The target is a lipocalin-like protein from Enterovirga.

Target sequence: MANHDLADHDLTGIWQGLYSYEGIGPHVGFTATLLETGGALYGMTHEREPWAGSSDLEASLSGLRSGQAVVFTKAYSVQDEAHPPIAYDGTVSADGTEIEGTWMLSTLHRETMSGRFLMSRPERRAVERERALAERR

Starting minibinder sequence: NREEIEALYQKLAPVLSEGMEETMEEVDVSHFSDEELERPMLVYRFFLYRRLVAMARENPEASMDEIEEMMGDPIEELIEMFREWLLNN

The predicted pose of the binder on its target:
Amino acid sequence: MANHDLADHDLTGIWQGLYSYEGIGPHVGFTATLLETGGALYGMTHEREPWAGSSDLEASLSGLRSGQAVVFTKAYSVQDEAHPPIAYDGTVSADGTEIEGTWMLSTLHRETMSGRFLMSRPERRAVERERALAERR
Amino acid sequence: NREEIEALYQKLAPVLSEGMEETMEEVDVSHFSDEELERPMLVYRFFLYRRLVAMARENPEASMDEIEEMMGDPIEELIEMFREWLLNN
């Protein structure tokens, strides 16, 4: 009971993220909007693929949270063979401002690729203080 | 067309691979095992595939021959990225 309460930073909100192939190629930035409800985790991401011209990519996230562990699948909205589903496995920081972990995908050519990711957001107290200051005007 | 994109990928992947192999003849790679070199080569072939799909999506009226021509610069970029990886690892 007490351990559950200590793990209860709500992940709902806007996050800034990066993923990489562990030193191969550039880091890829993305934004994520998460919704957490009843242990379920949903979301949407936006990123600019480094190899694409000006096109942005959107993806959905769907998965689960258990304590500080999160497991979710990222599925790009484009329907093509170059964008298979990606499995994410991560850990939420104690203060709820970071999610860090690994991702993995399997290509249509039967090759497995993996890497790391980090997602972050401002500390909740900083956001609340900024809002309180604005309201005093 | 999925079949046309896959056929073009199979045509272009060897071109990228040859460029990366030529780079390995120019840079000292003696400290890498064959397995250590295979990982970046796999990743850059995957980047090629993604770029090819994006190029076709962004140019829906282009023929496969036009897409192939457009892929020249991306392939050279990927070869240069591989060179930089070799030099930094």

All structures and effects described here are predicted by a model rather than measured, and real binding may differ.

## Mutant 1: F47L+Y49F

Both edits lie in binder helix 2, where F47 rests against target Y21 and W51, and Y49 against target E81, A82 and H109. Once they are made, the predicted interaction is severely undermined. The model finds no reliable placement for this mutant. Loss of the ring at 47 or of the hydroxyl at 49 could be responsible, and the starting sequence remains the working design.

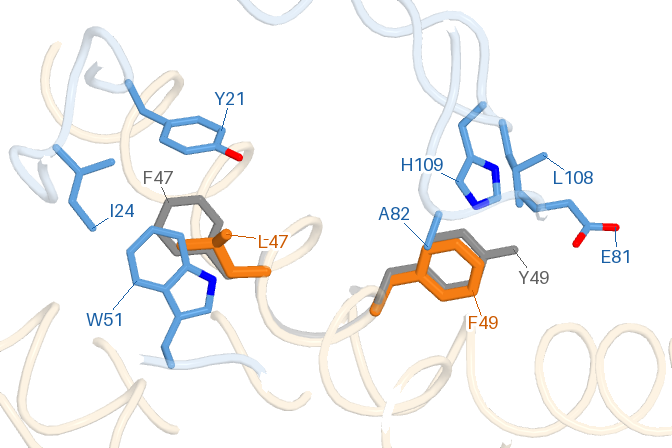
F47L+Y49F near target Y21, W51, E81 and H109, with old side chains in gray, new ones in orange and target residues in blue. In every panel, a dashed line is a polar contact in that particular model; a bond that most other predictions lack is treated as absent in the text.

## Mutant 2: E6P+A54M

Binder E6, in helix 1, hydrogen-bonds to target H109, while A54, in helix 2, only grazes target A52. Weaker binding is computed for the pair, and it is dropped. M54 gains contact with target H83, but P6 merely brushes target E81, and binder R2 loses its salt bridge to that residue. Proline may distort helix 1, at a cost the methionine does not repay.

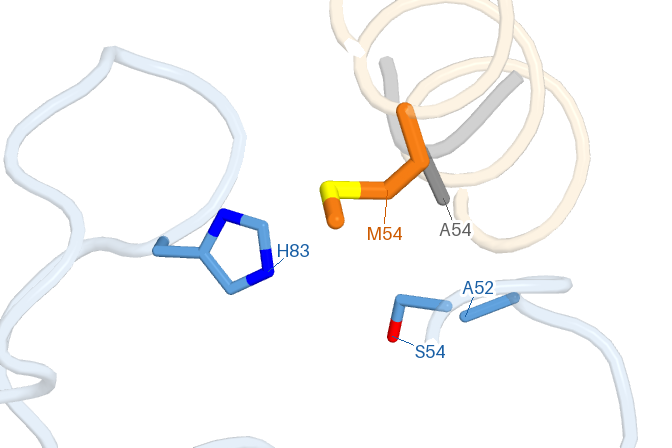
A54M beside target A52, S54 and H83.

## Mutant 3: F46A+A54M

Binder F46, in helix 2, covers target strand residues L105, T107 and M113, and A54 lightly touches target A52. The edits yield a binder predicted to grip far less firmly than the working design. No dependable pose emerges. Alanine probably leaves a largely nonpolar patch uncovered, although A54M, common to this mutant and the previous one, may contribute.

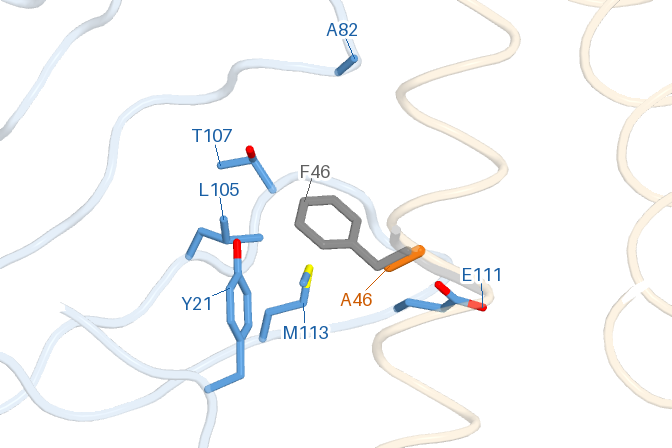
F46A with target Y21, L105, T107 and M113.

## Mutant 4: F46L+R50N

Binder F46 lies on the same strand patch. One turn along, R50 forms a salt bridge with target E49, hydrogen-bonds to the backbone of target A82 and contacts target H83. The modelled interface after these edits is much less stable, and they are discarded. The binding geometry is unresolved, but a short, neutral asparagine is unlikely to replace the arginine's polar network. The leucine's share cannot be separated.

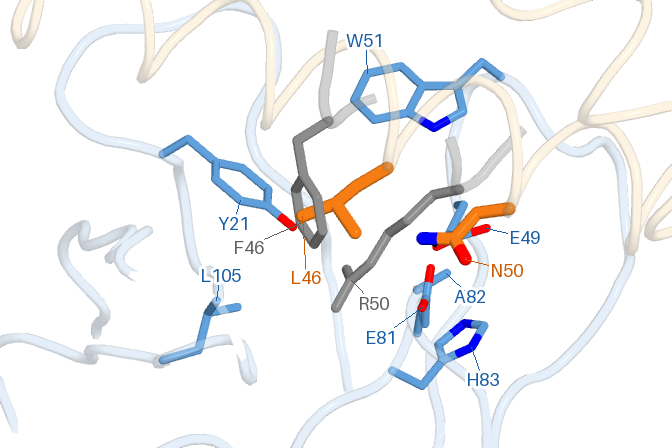
F46L+R50N among target E49, A82, H83 and L105.

## Mutant 5: R39F+F47Y

In binder helix 2, R39 just reaches target E22, and F47 sits against target Y21 and W51. The predicted consequence for complex formation is a large loss, so the working design is unchanged. F39 lies against target Y21 and E22, while Y47 keeps both aromatic partners and adds a hydrogen bond to target Y21. These apparently favorable contacts do not explain the result.

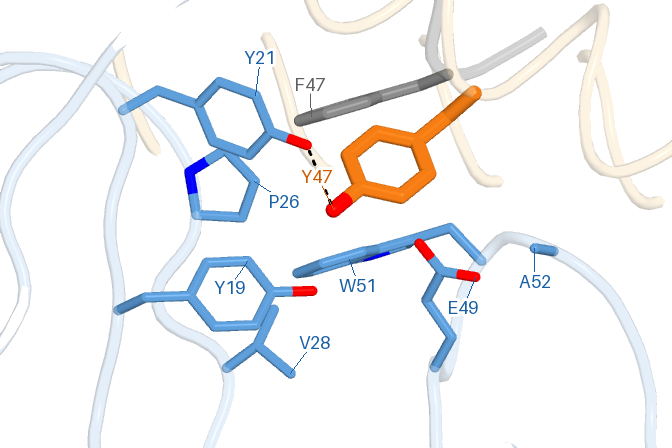
F47Y with target Y21, P26, E49 and W51.

## Mutant 6: E6Q+R39E

These edits neutralize binder E6, which hydrogen-bonds to target H109, and reverse the charge of binder R39, which skims target E22. With them, the binder is expected to bind far less tightly, and neither is kept. The model cannot place the mutant with confidence. Repulsion between E39 and target E22 is one possibility, though the effect of E6Q is not isolated.

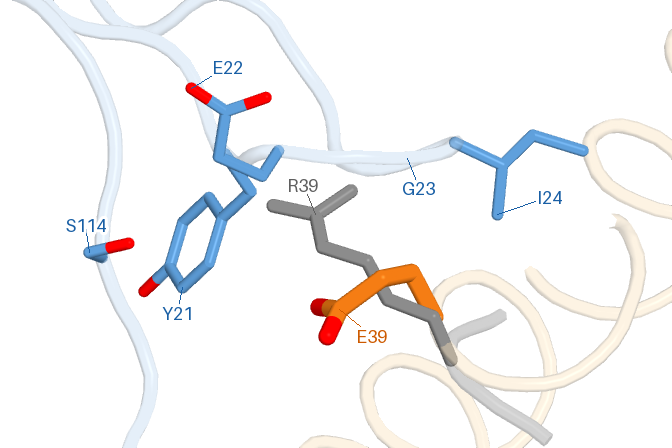
R39E near target Y21, E22, I24 and S114.

## Mutant 7: F46H+V53Y

Binder F46 contacts target L105, T107 and M113, and V53, further along helix 2, contacts target loop residues D80 and A82. Once both are replaced, the predicted interaction is strengthened, and this mutant becomes the working design.

H46 settles against target Y21 and M113. Y53 spans target D80, E81 and A82 and hydrogen-bonds to E81. Elsewhere, binder E6 leaves target H109 and approaches the like-charged target E81, and binder M81 loses target W51. Histidine retains a flat ring, unlike the alanine and leucine tried earlier, and tyrosine offers the acidic loop more surface and a hydrogen-bond donor. Either edit may account for the gain.

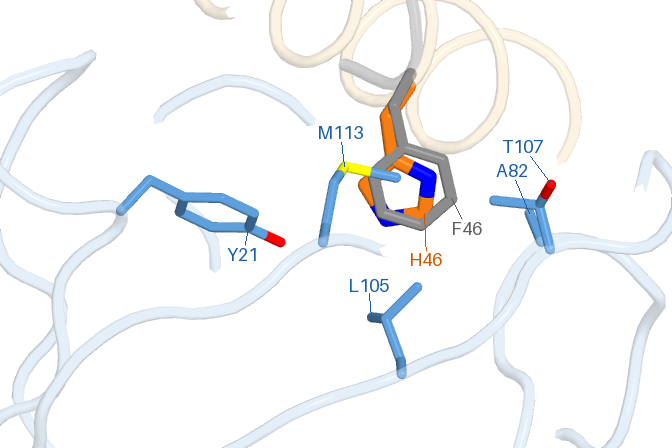
F46H with target Y21, L105, T107 and M113.

## Mutant 8: E6R+F47P

In the working design, binder E6 sits near target E81, and F47 contacts target Y21, G25 and W51. Far weaker binding is computed for this pair, which is not retained. No trustworthy pose is obtained. Arginine should relieve the charge repulsion, so the likelier cause is the proline, which removes the aromatic ring and may break helix 2 within the interface.

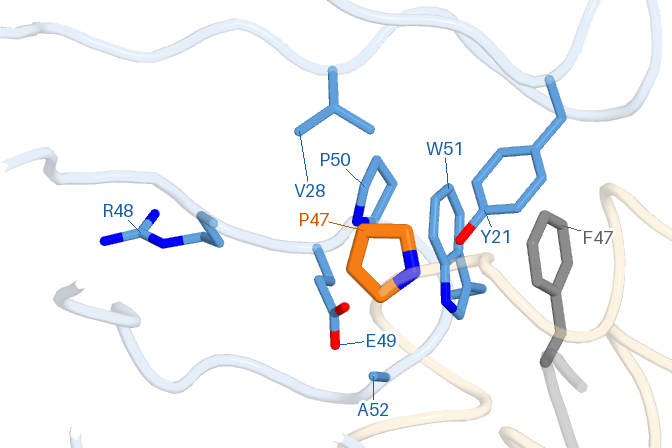
F47P, overlaid on the working design's pose, near target Y21, E49 and W51.

## Mutant 9: Q10K+R50S

Binder Q10, in helix 1, makes marginal contact with target H109, while R50 engages target E49, A82 and H83. The edits yield a binder predicted to grip less firmly, and the working design stands. K10 has no persistent partner. S50 hydrogen-bonds to target E49 and W51, but the salt bridge is gone, and binder R39 and R51 each lose a bond to the target backbone. Serine probably supplies only part of what arginine's reach and charge provide.

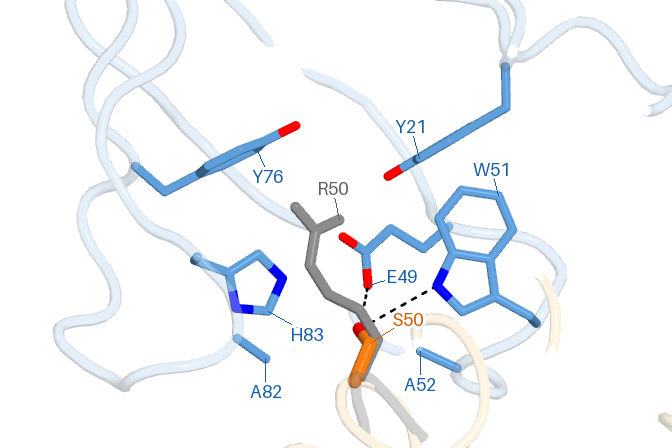
R50S among target E49, W51, A82 and H83.

## Mutant 10: R2Q+R51Q

Binder R2, in helix 1, forms a salt bridge with target E81. Binder R51, in helix 2, hydrogen-bonds to the backbone of target W51 and leans on target A52. After the edits, the interface is predicted to be much less stable, and both are dropped. The binder shifts, leaving Q2 in faint contact with target I24, and Q51 with target W51 and A52. One or both arginines may help hold its orientation.

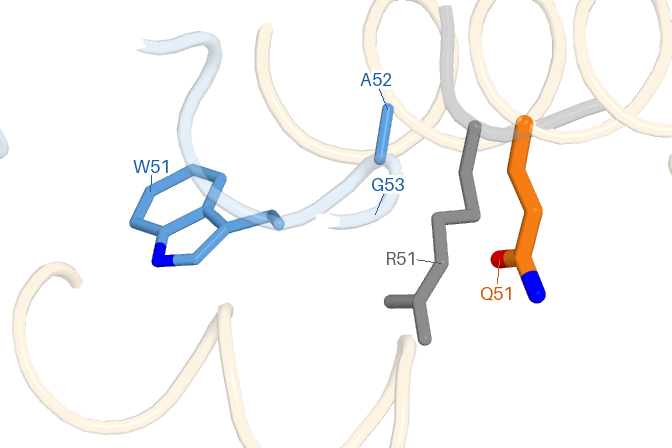
R51Q beside target W51, A52 and G53.

## Mutant 11: R39Q+E58M

In the working design, binder R39 is now well engaged: it hydrogen-bonds to the backbone of target Y21 and S114, touches target I24 and forms a salt bridge with target E22. At the other end of helix 2, E58 hydrogen-bonds to target S55. The computed effect on complex formation is a large loss, and the pair is set aside. The pose is uncertain, but glutamine plausibly lacks the length and charge to maintain the arginine's contacts. E58M may also contribute.

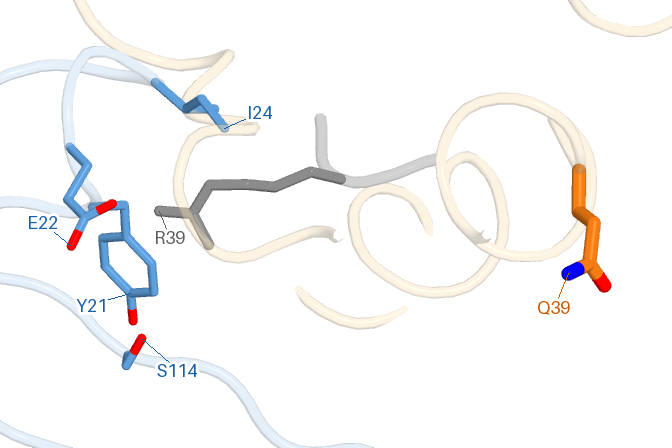
R39Q, overlaid on the working design's pose, with target Y21, E22, I24 and S114.

## Mutant 12: E58T+L78F

Binder E58 hydrogen-bonds to target S55, whereas L78, in helix 3, has no consistent target contact in the working design. With these edits, the binder is expected to bind more tightly, and both are carried forward. F78 reaches target W51, T58 has no lasting contact, and binder Y53 loses its hydrogen bond to target E81. Added aromatic contact with the tryptophan may outweigh the lost polar bonds, although neither edit is tested alone.

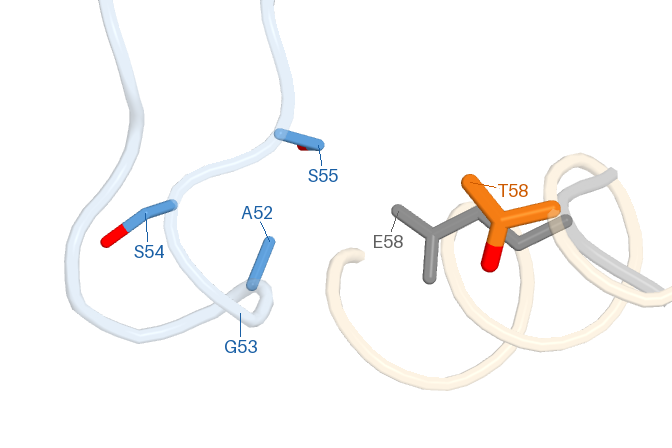
E58T near target A52, G53, S54 and S55.

## Mutant 13: Y44N+Y49I

In binder helix 2, Y44 rests on target I24, and Y49 on target E81 and A82. Once these tyrosines are replaced, the modelled interaction is greatly weakened, and the working design is kept. The mutant adopts no well-defined pose. Smaller side chains may fail to cover the two target loops, and both asparagine and the branched isoleucine could alter local helix packing.

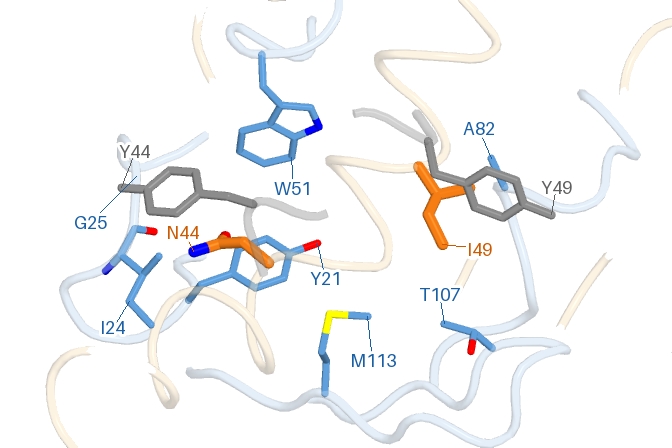
Y44N+Y49I, overlaid on the working design's pose, with target Y21, I24, A82 and T107.

## Mutant 14: R39D+Y44H

Binder R39 hydrogen-bonds to the backbone of target Y21 and S114, and both it and binder Y44 contact target I24. Much weaker binding is computed, so neither edit is adopted. No reliable complex is available to inspect. Aspartate's side chain cannot donate the arginine's hydrogen bonds, which fits the losses accompanying other replacements at 39, but histidine may also cover target I24 less well.

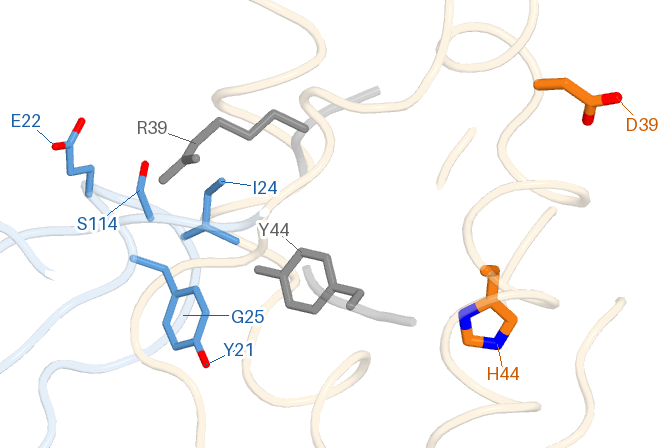
R39D+Y44H, overlaid on the working design's pose, near target Y21, E22, I24 and S114.

## Mutant 15: F47L+R57G

Binder F47 sits among target Y21, G25 and W51. R57, late in helix 2, touches target V78 and forms a salt bridge with target D80. The resulting binder is predicted to grip far less firmly and is not kept. L47 still reaches target Y21 and W51, along with P26, but G57 has no stable partner, and binder R39 and Y44 lose contacts. The missing ring, the lost salt bridge or glycine's loosening of the helix could each matter.

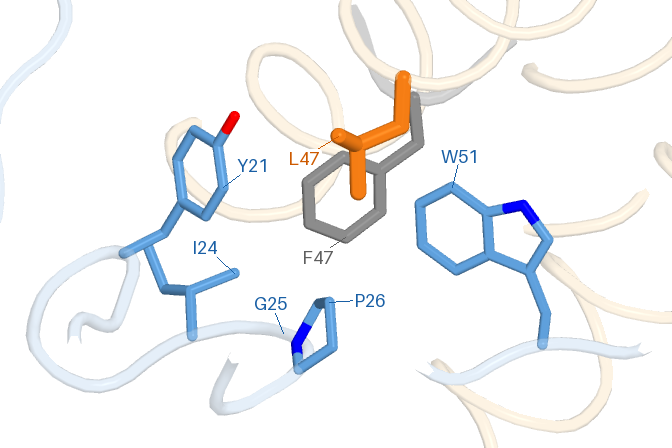
F47L with target Y21, G25, P26 and W51.

## Mutant 16: F47G+Y53K

Binder F47 contacts target Y21, G25 and W51, and Y53 lies across target D80, E81 and A82. The interface after these edits is expected to be much less stable, and they are discarded. K53 retains the loop contacts and adds a salt bridge to target E81, whereas G47 scarcely reaches target W51. The likely inference is that a new charge pair cannot compensate for an emptied aromatic site.

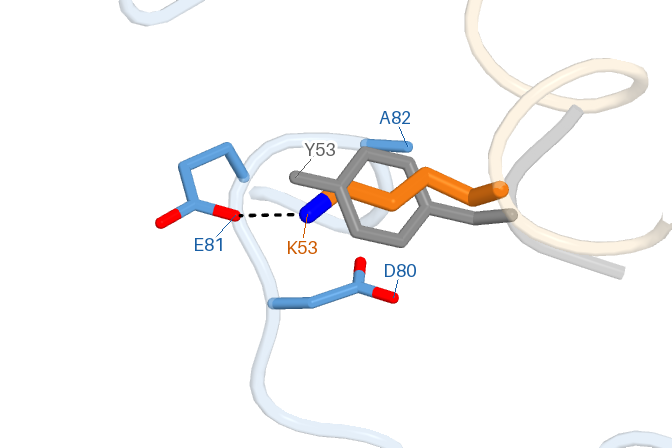
Y53K beside target D80, E81 and A82.

## Final design and target preferences

The best design is mutant 12, which carries F46H+V53Y+E58T+L78F. It is predicted to bind far better than the starting design, with a confidently modelled interface.

Final sequence: NREEIEALYQKLAPVLSEGMEETMEEVDVSHFSDEELERPMLVYRHFLYRRLYAMARTNPEASMDEIEEMMGDPIEEFIEMFREWLLNN

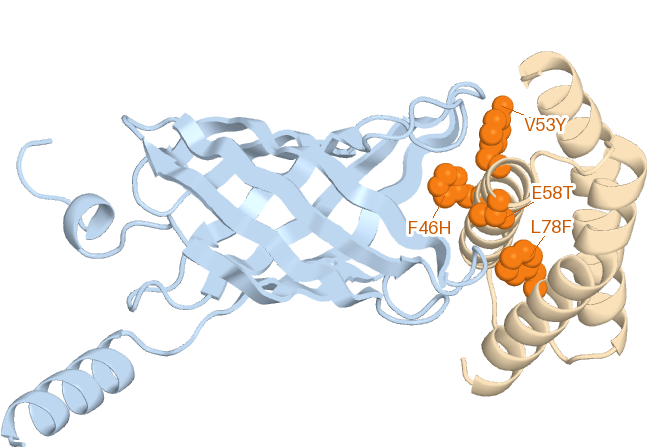
The final complex, with the target in pale blue, the binder in pale orange and the side chains changed from the start as orange spheres.

The predictions favor an interface carried by binder helix 2, with rings facing the target's nonpolar surfaces and loops. Binder F47 meets target Y21 and W51, and F78 joins it on that tryptophan from helix 3. Binder H46 and L42 lie on target M113, binder V43, Y44 and W85 on target I24, and binder Y49 and Y53 along the target loop around E81 and A82.

They also favor long, positive hydrogen-bond donors: binder R50 and R57 pair with target E49 and D80, respectively, while binder R39 and R51 bond to the target backbone. The hydrogen bond from binder position 58 appears dispensable.

Because every mutant pairs two edits, preferences at single positions remain inferences. With that limit, the predictions argue against replacing binder F47, even with tyrosine, removing the ring at 46, substituting Y44, Y49 or the interface arginines, and placing proline or glycine in the contacting helices.